# Minibinder contacts with a bacterial addiction module protein

The site on this bacterial addiction module protein poses a mixed chemical problem. Acidic side chains, costly to bury without a partner, lie beside methionines and other nonpolar groups along a helix and its neighbouring loop. A 93-residue helical minibinder has to accommodate both. All structures and shifts in binding described here are computed; none is measured.

Target sequence: MDFKKAKLNPAAVFKTPQEIVSSQELSREQKLEILQQWEQDAMSMEVAEEEGMPGPQPNLVQPIRDALHALNYWPDTEHSSPSKA

Starting binder: SEEEERERAEYNALRLAMNLLYQHGVYDPKEVREIVRESVKEIKRALEEDPNISPEELYRRVRRTAAESAYRLNPEKYREALEELEELEAAEQ

Folding the sequences together gives this model.
């Protein structure tokens, strides 16, 4: 697997964020790097949709965050984890 | 379908452009929002000018707009992103 390509374009390598979590070819740090990049791409798509650009993919922000949590990664609380009240 | 191919091209142009900027530290939500807004305007303009624009040319236009937008927001921080853009453009000639 070409990790550099996967980090720069996760959707071209993986169909779902869970594939990254389940991979036996990637270290935990590599999984986190790919998922964090993918989260940024997904957030950009959310803004683009707000500006009227329909996307060809469903919104993946929550599945990506779920995958990050499955790896026991909890970013700062700028955007709360699923336990937010 | 032809509509799905267009949507994919627009999506890929934006994603690739924002990928380049993310590698240069563009991850502040306020900056991302502004850059994406300008990039969507460029996508719409490009399609109005040439409804048959190739995915590669669409990406190049969006990439330039995104990098220039980042540079305008913070020239000191994002100068290297614009320099990388210029290197990519030279390599594509």
């Amino acid at each position: 697997m070409d990790f550099k390509k996967a980090k720069l374009n996760p959707a071209a390598v993986f169909k779902t964020p869970q594939e990254i979590v389940s991979s036996q070819e990637l270290s935990r740090e590599q999984k986190l790097e790919i998922l964090q990049q993918w989260e940024q791409d997904a957030m950009s798509m959310e803004v683009a949709e707000e500006e009227g650009m329909p996307g060809p993919q469903p919104n993946l922000v929550q599945p990506i965050r779920d995958a990050l949590h499955a790896l026991n990664y909890w970013p700062d609380t700028e955007h709360s984890s699923p336990s937010k009240a | 379908s032809e509509e799905e191919e267009r949507e994919r091209a627009e999506y890929n142009a934006l994603r690739l452009a924002m990928n380049l900027l993310y590698q240069h530290g563009v991850y502040d939500p306020k900056e991302v929002r502004e850059i994406v807004r300008e990039s969507v305007k460029e996508i719409k303009r490009a399609l109005e000018e040439d409804p048959n624009i190739s995915p590669e040319e669409l990406y190049r236009r969006v990439r330039r707009t995104a990098a220039e937008s980042a540079y305008r927001l913070n020239p000191e921080k994002y100068r290297e992103a614009l320099e990388e853009l210029e290197e990519l453009e030279a390599a594509e000639q």

Each candidate is built on and compared with the baseline, the best design so far. Target residues are labelled as such; all others belong to the binder.

## Helix 1 and the target's helical face

The first candidate, Y11→I, replaces a helix 1 tyrosine lying against target M45 and P56. The model suggests that it leaves affinity about where it was, and the baseline stays. Isoleucine keeps both contacts, so the ring appears dispensable.

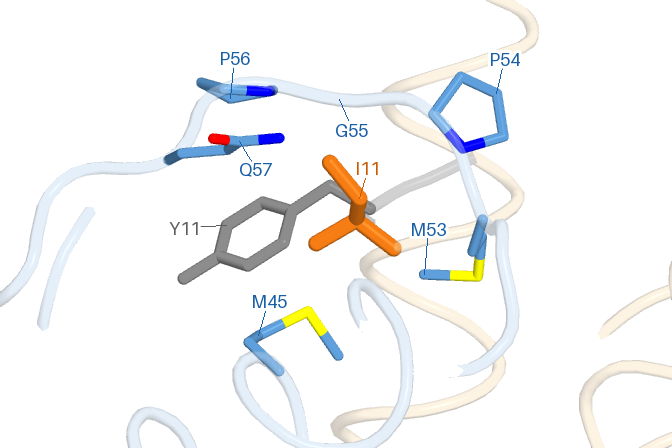
Y11→I near target M45 and P56, with the old side chain gray, the new one orange and target residues blue. Throughout, dashed lines are the polar contacts of just the one model drawn; a bond that most other predictions lack is treated as absent in the text.

L14→Y + R15→A alters a leucine grazing target S44, A48 and M53 and an arginine resting on target D41. Engineered into the baseline, the pair greatly loosens predicted binding. No reliable pose emerges, so neither change can be singled out.

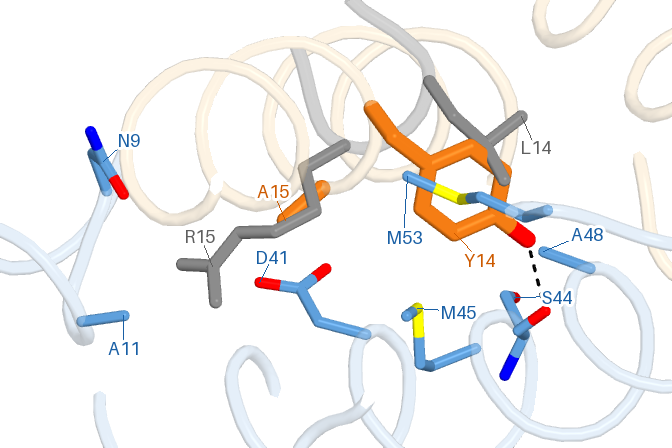
L14→Y + R15→A near target D41, S44, A48 and M53.

R15→E reverses the charge beside target D41. This variant is a weaker predicted binder than the baseline. Two carboxylates now sit close together and probably repel.

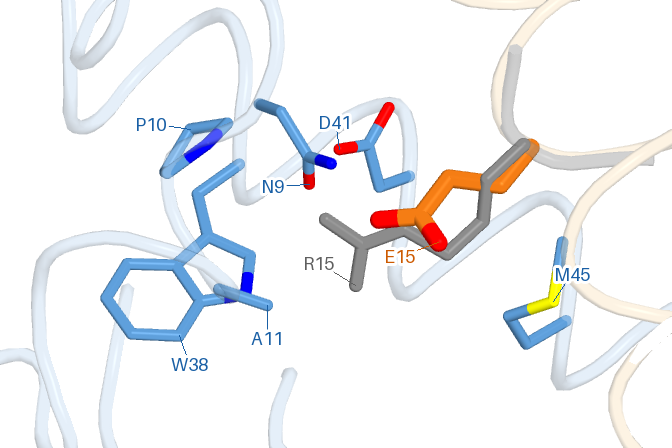
R15→E near target N9 and D41.

N19→L + R37→Y replaces a hydrogen bond donor to target Q37 and, on helix 2, a salt bridge partner of target E51. The pair leaves computed binding essentially unchanged and is not kept. Leucine only brushes target L8 and Q37, while tyrosine still leans on target E51. Neither polar link seems essential.

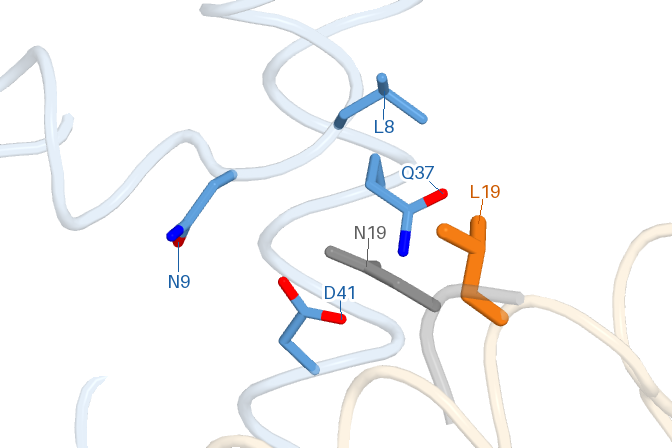
N19→L near target L8 and Q37.

## The target's loop and its flanks

E10→M changes a helix 1 glutamate that scarcely reaches target M53. The model suggests much higher affinity, and this becomes the baseline. Methionine settles against target M53 and P54, while Y11 gains a hydrogen bond to the target M53 backbone. A flexible nonpolar chain plausibly suits this greasy patch better than a carboxylate.

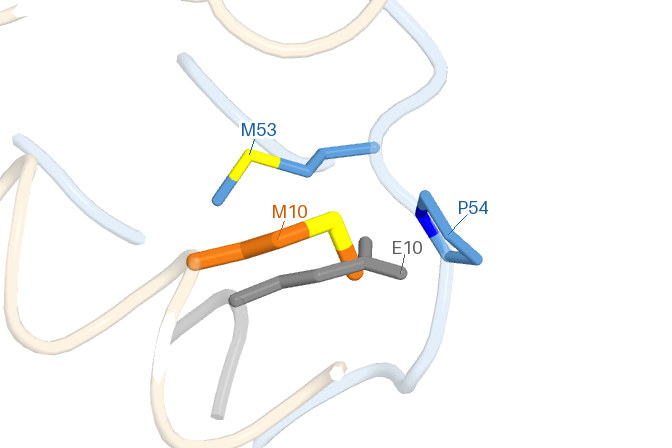
E10→M near target M53 and P54.

L14→F + P29→R changes the leucine skimming target S44, A48 and M53, plus a helix 2 proline with no lasting contact. Introducing the pair sharply loosens modelled binding. The ring meets target S44, M45, A48 and M53, and arginine grazes target E46, but Y11 loses its hydrogen bond to target M53. Either change could be responsible.

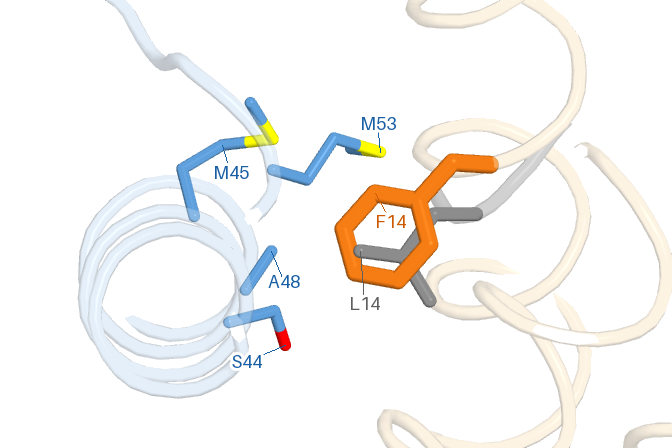
L14→F near target S44, M45, A48 and M53.

E7→K + M10→I alters the helix 1 residues covering target G55 and target M53 and P54, respectively. The variant is predicted to bind more weakly than the baseline. Lysine hardly reaches target P54, and isoleucine retains only target M53. Shorter reach at position 10 may contribute.

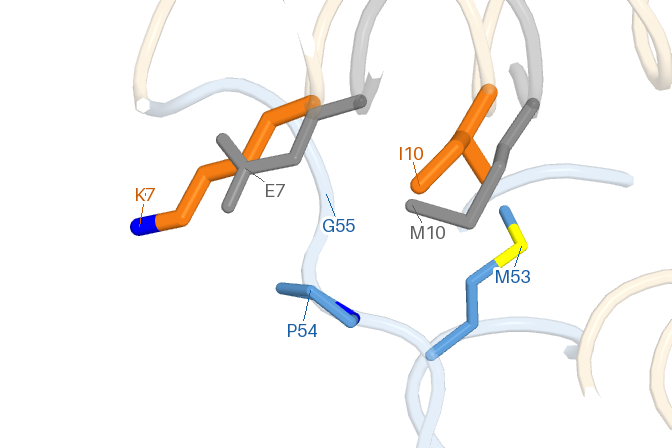
E7→K + M10→I near target M53, P54 and G55.

E7→K + I43→W pairs the same change beside target G55 with one at a helix 2 isoleucine touching target M53. Together they greatly weaken predicted binding. Lysine makes no stable contact, tryptophan spans target M53 and P54, and Y11 loses its hydrogen bond to target M53. The bulky ring may disturb the loop's fit, though its effect is not isolated.

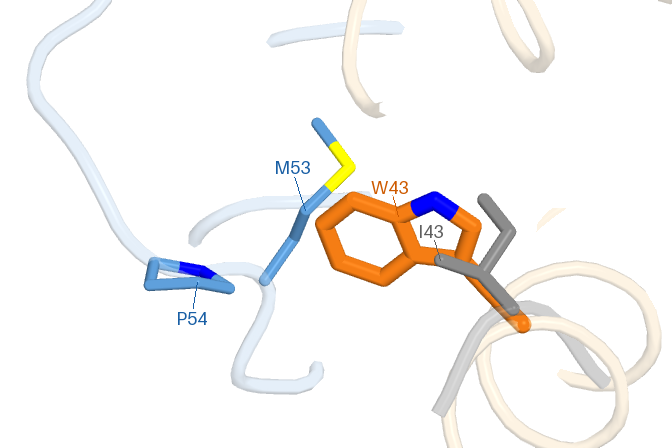
I43→W near target M53 and P54.

E7→Y + R15→Y replaces the glutamate at target G55 and the arginine that now touches target N9 and D41 and hydrogen-bonds to the target L8 backbone. The model suggests far lower affinity. Y7 lies along target P54 to P56, and Y15 hydrogen-bonds to target N9 and D41. These added contacts may not compensate for losing the positive charge and backbone bond.

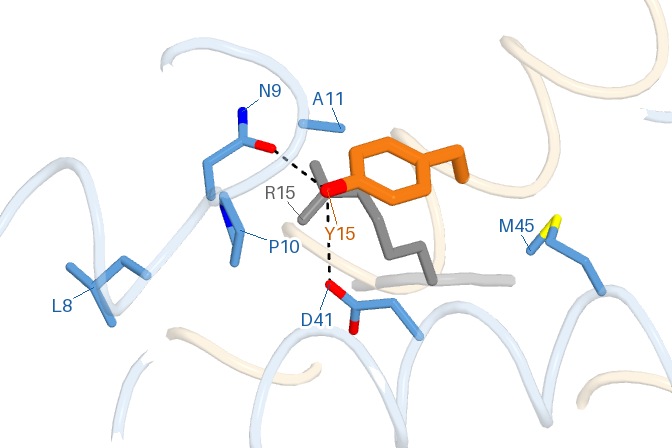
R15→Y near target L8, N9 and D41.

M10→A + V40→N changes the methionine on target M53 and P54 and a helix 2 valine nestled among target A48, E51 and M53. In the baseline, these changes severely loosen predicted binding. The model finds no dependable pose. Both remove nonpolar surface around target M53, a possible explanation.

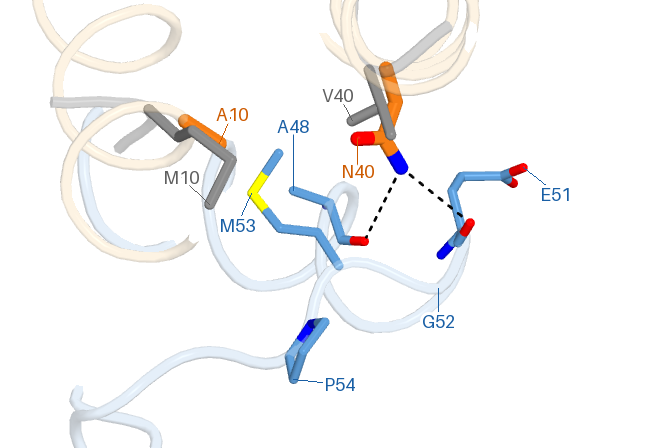
M10→A + V40→N near target A48, E51, M53 and P54.

## The polar patch and the interface rim

R15→M replaces the arginine that engages target L8, N9 and D41. This variant is a much weaker computed binder than the baseline. Methionine touches only target D41, suggesting that length cannot substitute for arginine's charged, hydrogen-bonding tip.

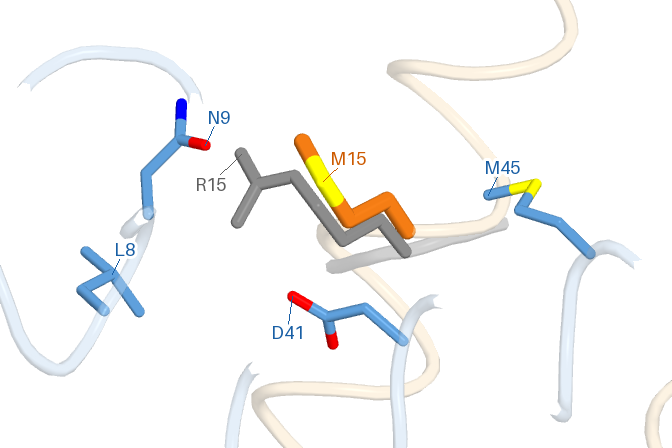
R15→M near target L8, N9 and D41.

Y11→R + Y22→F changes two helix 1 tyrosines. Y11 touches target M45, M53 and Q57 and hydrogen-bonds to the loop backbone, while Y22 rests on target Q40. The pair leaves predicted binding roughly unchanged and is not adopted. Arginine keeps only target M45, and phenylalanine keeps target Q40. Y11's loop bonds apparently matter less than they appear to.

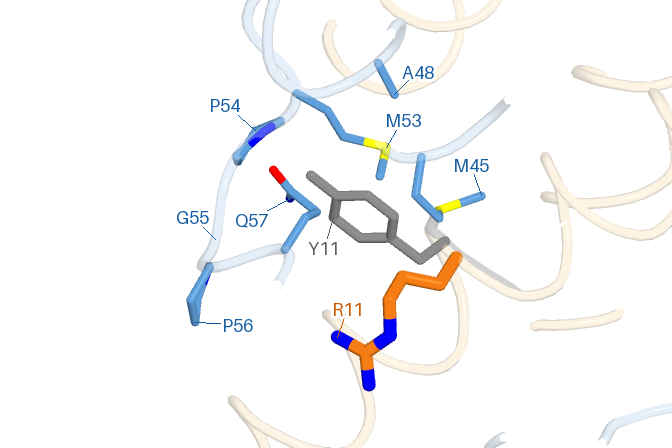
Y11→R near target M45, M53 and P54.

R6→M + Y27→R alters a helix 1 residue and a loop residue, neither in regular contact with the target. The model suggests higher affinity, and both enter the baseline. M6 remains out of contact and R27 merely brushes target T77, so the contacts do not explain the gain.

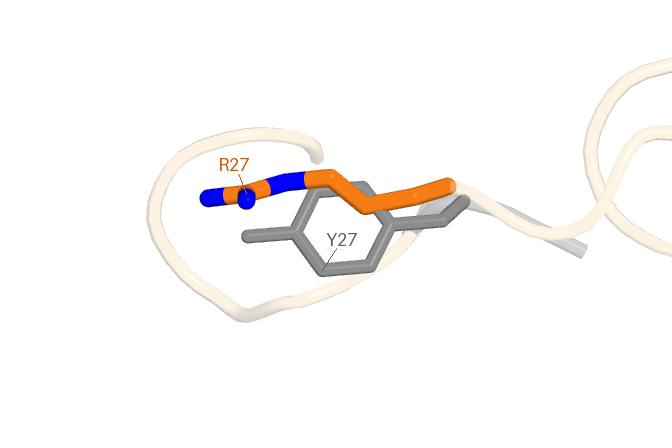
Y27→R, with no target residue near enough to draw.

M18→F + K44→G changes a helix 1 methionine skimming target Q40 and S44 and a helix 2 lysine hydrogen-bonded to the target E51 backbone. Built into the baseline, the pair loosens modelled binding. Phenylalanine fits no closer, and glycine loses contact. The missing bond or glycine's poor helix propensity could be the cause.

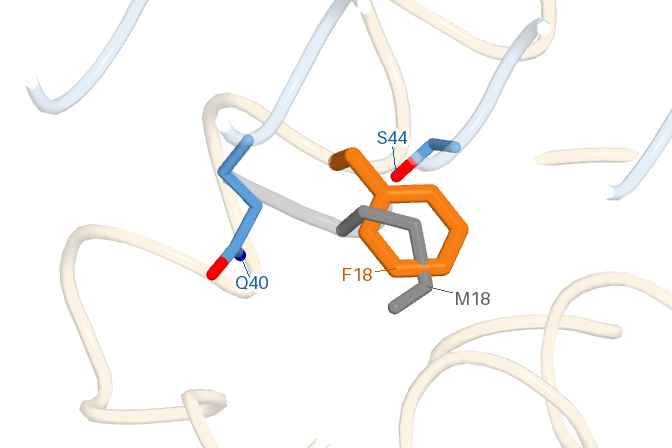
M18→F near target Q40 and S44.

## Helix 1 between target N9 and M53

R15→E is tried on the current baseline, where arginine still meets target L8, N9 and D41. The variant is a far weaker predicted binder. Glutamate again confronts target D41 with like charge, and the bond to target L8 disappears. Both probably contribute.

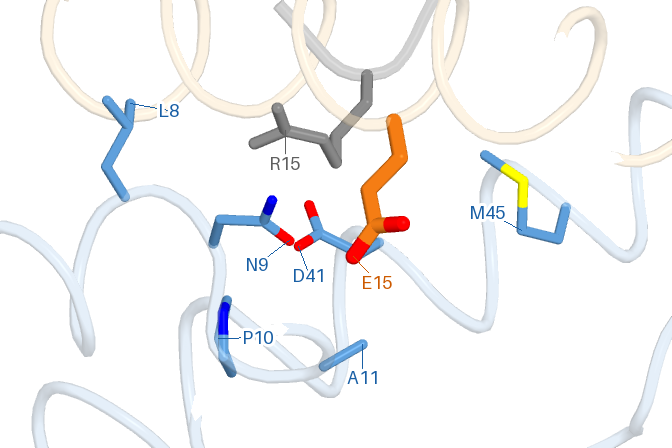
R15→E near target L8, N9 and D41.

L14→F + Q23→K revisits the leucine grazing target S44, A48 and M53, along with a helix 1 glutamine just reaching target Q37. The pair strengthens predicted binding and becomes the baseline. F14 packs against target S44, M45, A48 and M53, while K23 has no persistent partner. The pose shifts: N12 gains a hydrogen bond to target N9, and M10 leaves target M53. The ring may fill space that leucine left open. That would cast suspicion on P29→R in the earlier pairing, but the baselines differ and L14→F is never tested alone.

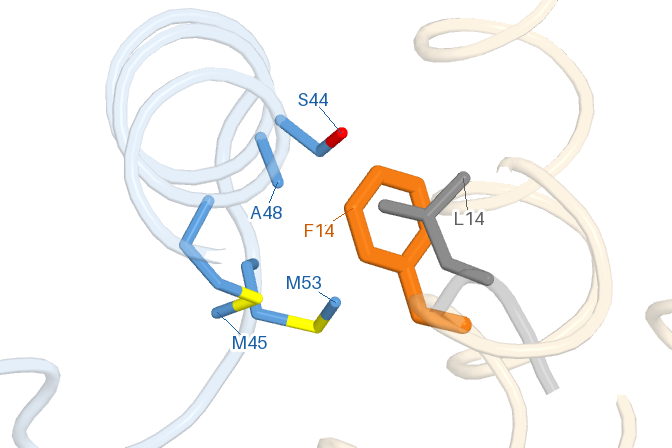
L14→F near target S44, M45, A48 and M53.

N12→L replaces the helix 1 asparagine hydrogen-bonded to target N9. The model suggests much lower affinity. Leucine only skims target N9 and cannot bond with its amide, which likely accounts for the loss.

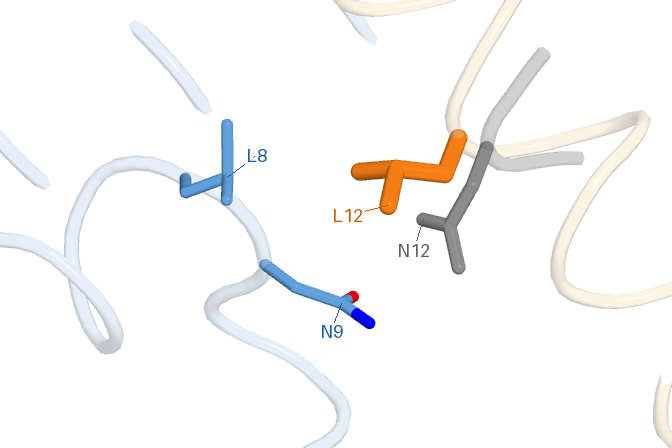
N12→L near target L8 and N9.

R15→N shortens the arginine, which now adds a salt bridge with target D41 to its contacts with target L8 and N9. Placed in the baseline, it greatly loosens computed binding. Asparagine only rests on target D41. Polarity without reach or charge seems insufficient, consistent with the other replacements here.

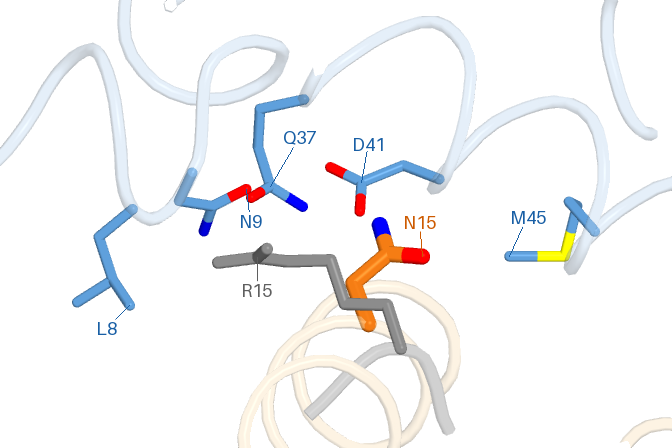
R15→N near target L8, N9 and D41.

## The assembled interface

The best design carries R6→M + E10→M + L14→F + Q23→K + Y27→R. It has a confidently modelled interface and is predicted to bind far better than the starting binder.

Final binder: SEEEEMERAMYNAFRLAMNLLYKHGVRDPKEVREIVRESVKEIKRALEEDPNISPEELYRRVRRTAAESAYRLNPEKYREALEELEELEAAEQ

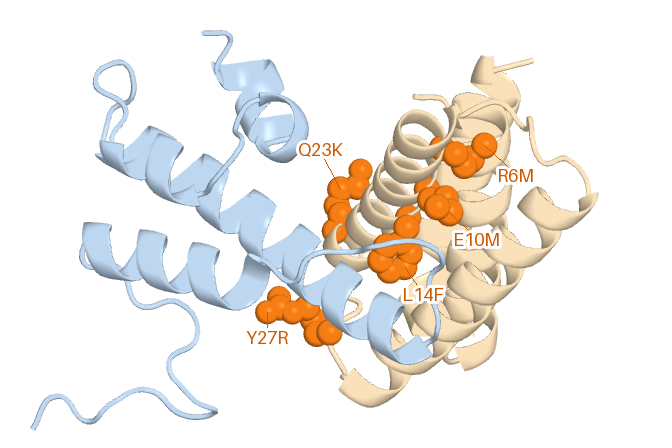
The final complex, with the target pale blue, the binder pale orange and side chains that differ from the start as orange spheres.

The predictions favor precise polar contacts beside nonpolar packing. On the polar side, they favor arginine at 15, reaching target D41 and the target L8 backbone, and asparagine at 12, bonding to target N9. Near the target's M53 and P54, they favor methionine over glutamate at 10. Phenylalanine at 14 plausibly suits the surface around target M45 and A48.

Helix 2 supplies nonpolar V36, V40 and I43 against target V47, A48 and M53, with R33 pairing with target E50 and E51 and K44 bonding to the loop backbone. None of these is tested alone. Position 11 appears tolerant, as do 19, 22 and 37 in the pairings tried.

The predictions most clearly disfavor replacing R15, especially with an acid, or making position 12 nonpolar. Paired changes also caution against lysine at 7, shorter side chains at 10, asparagine at 40, tryptophan at 43 and glycine at 44.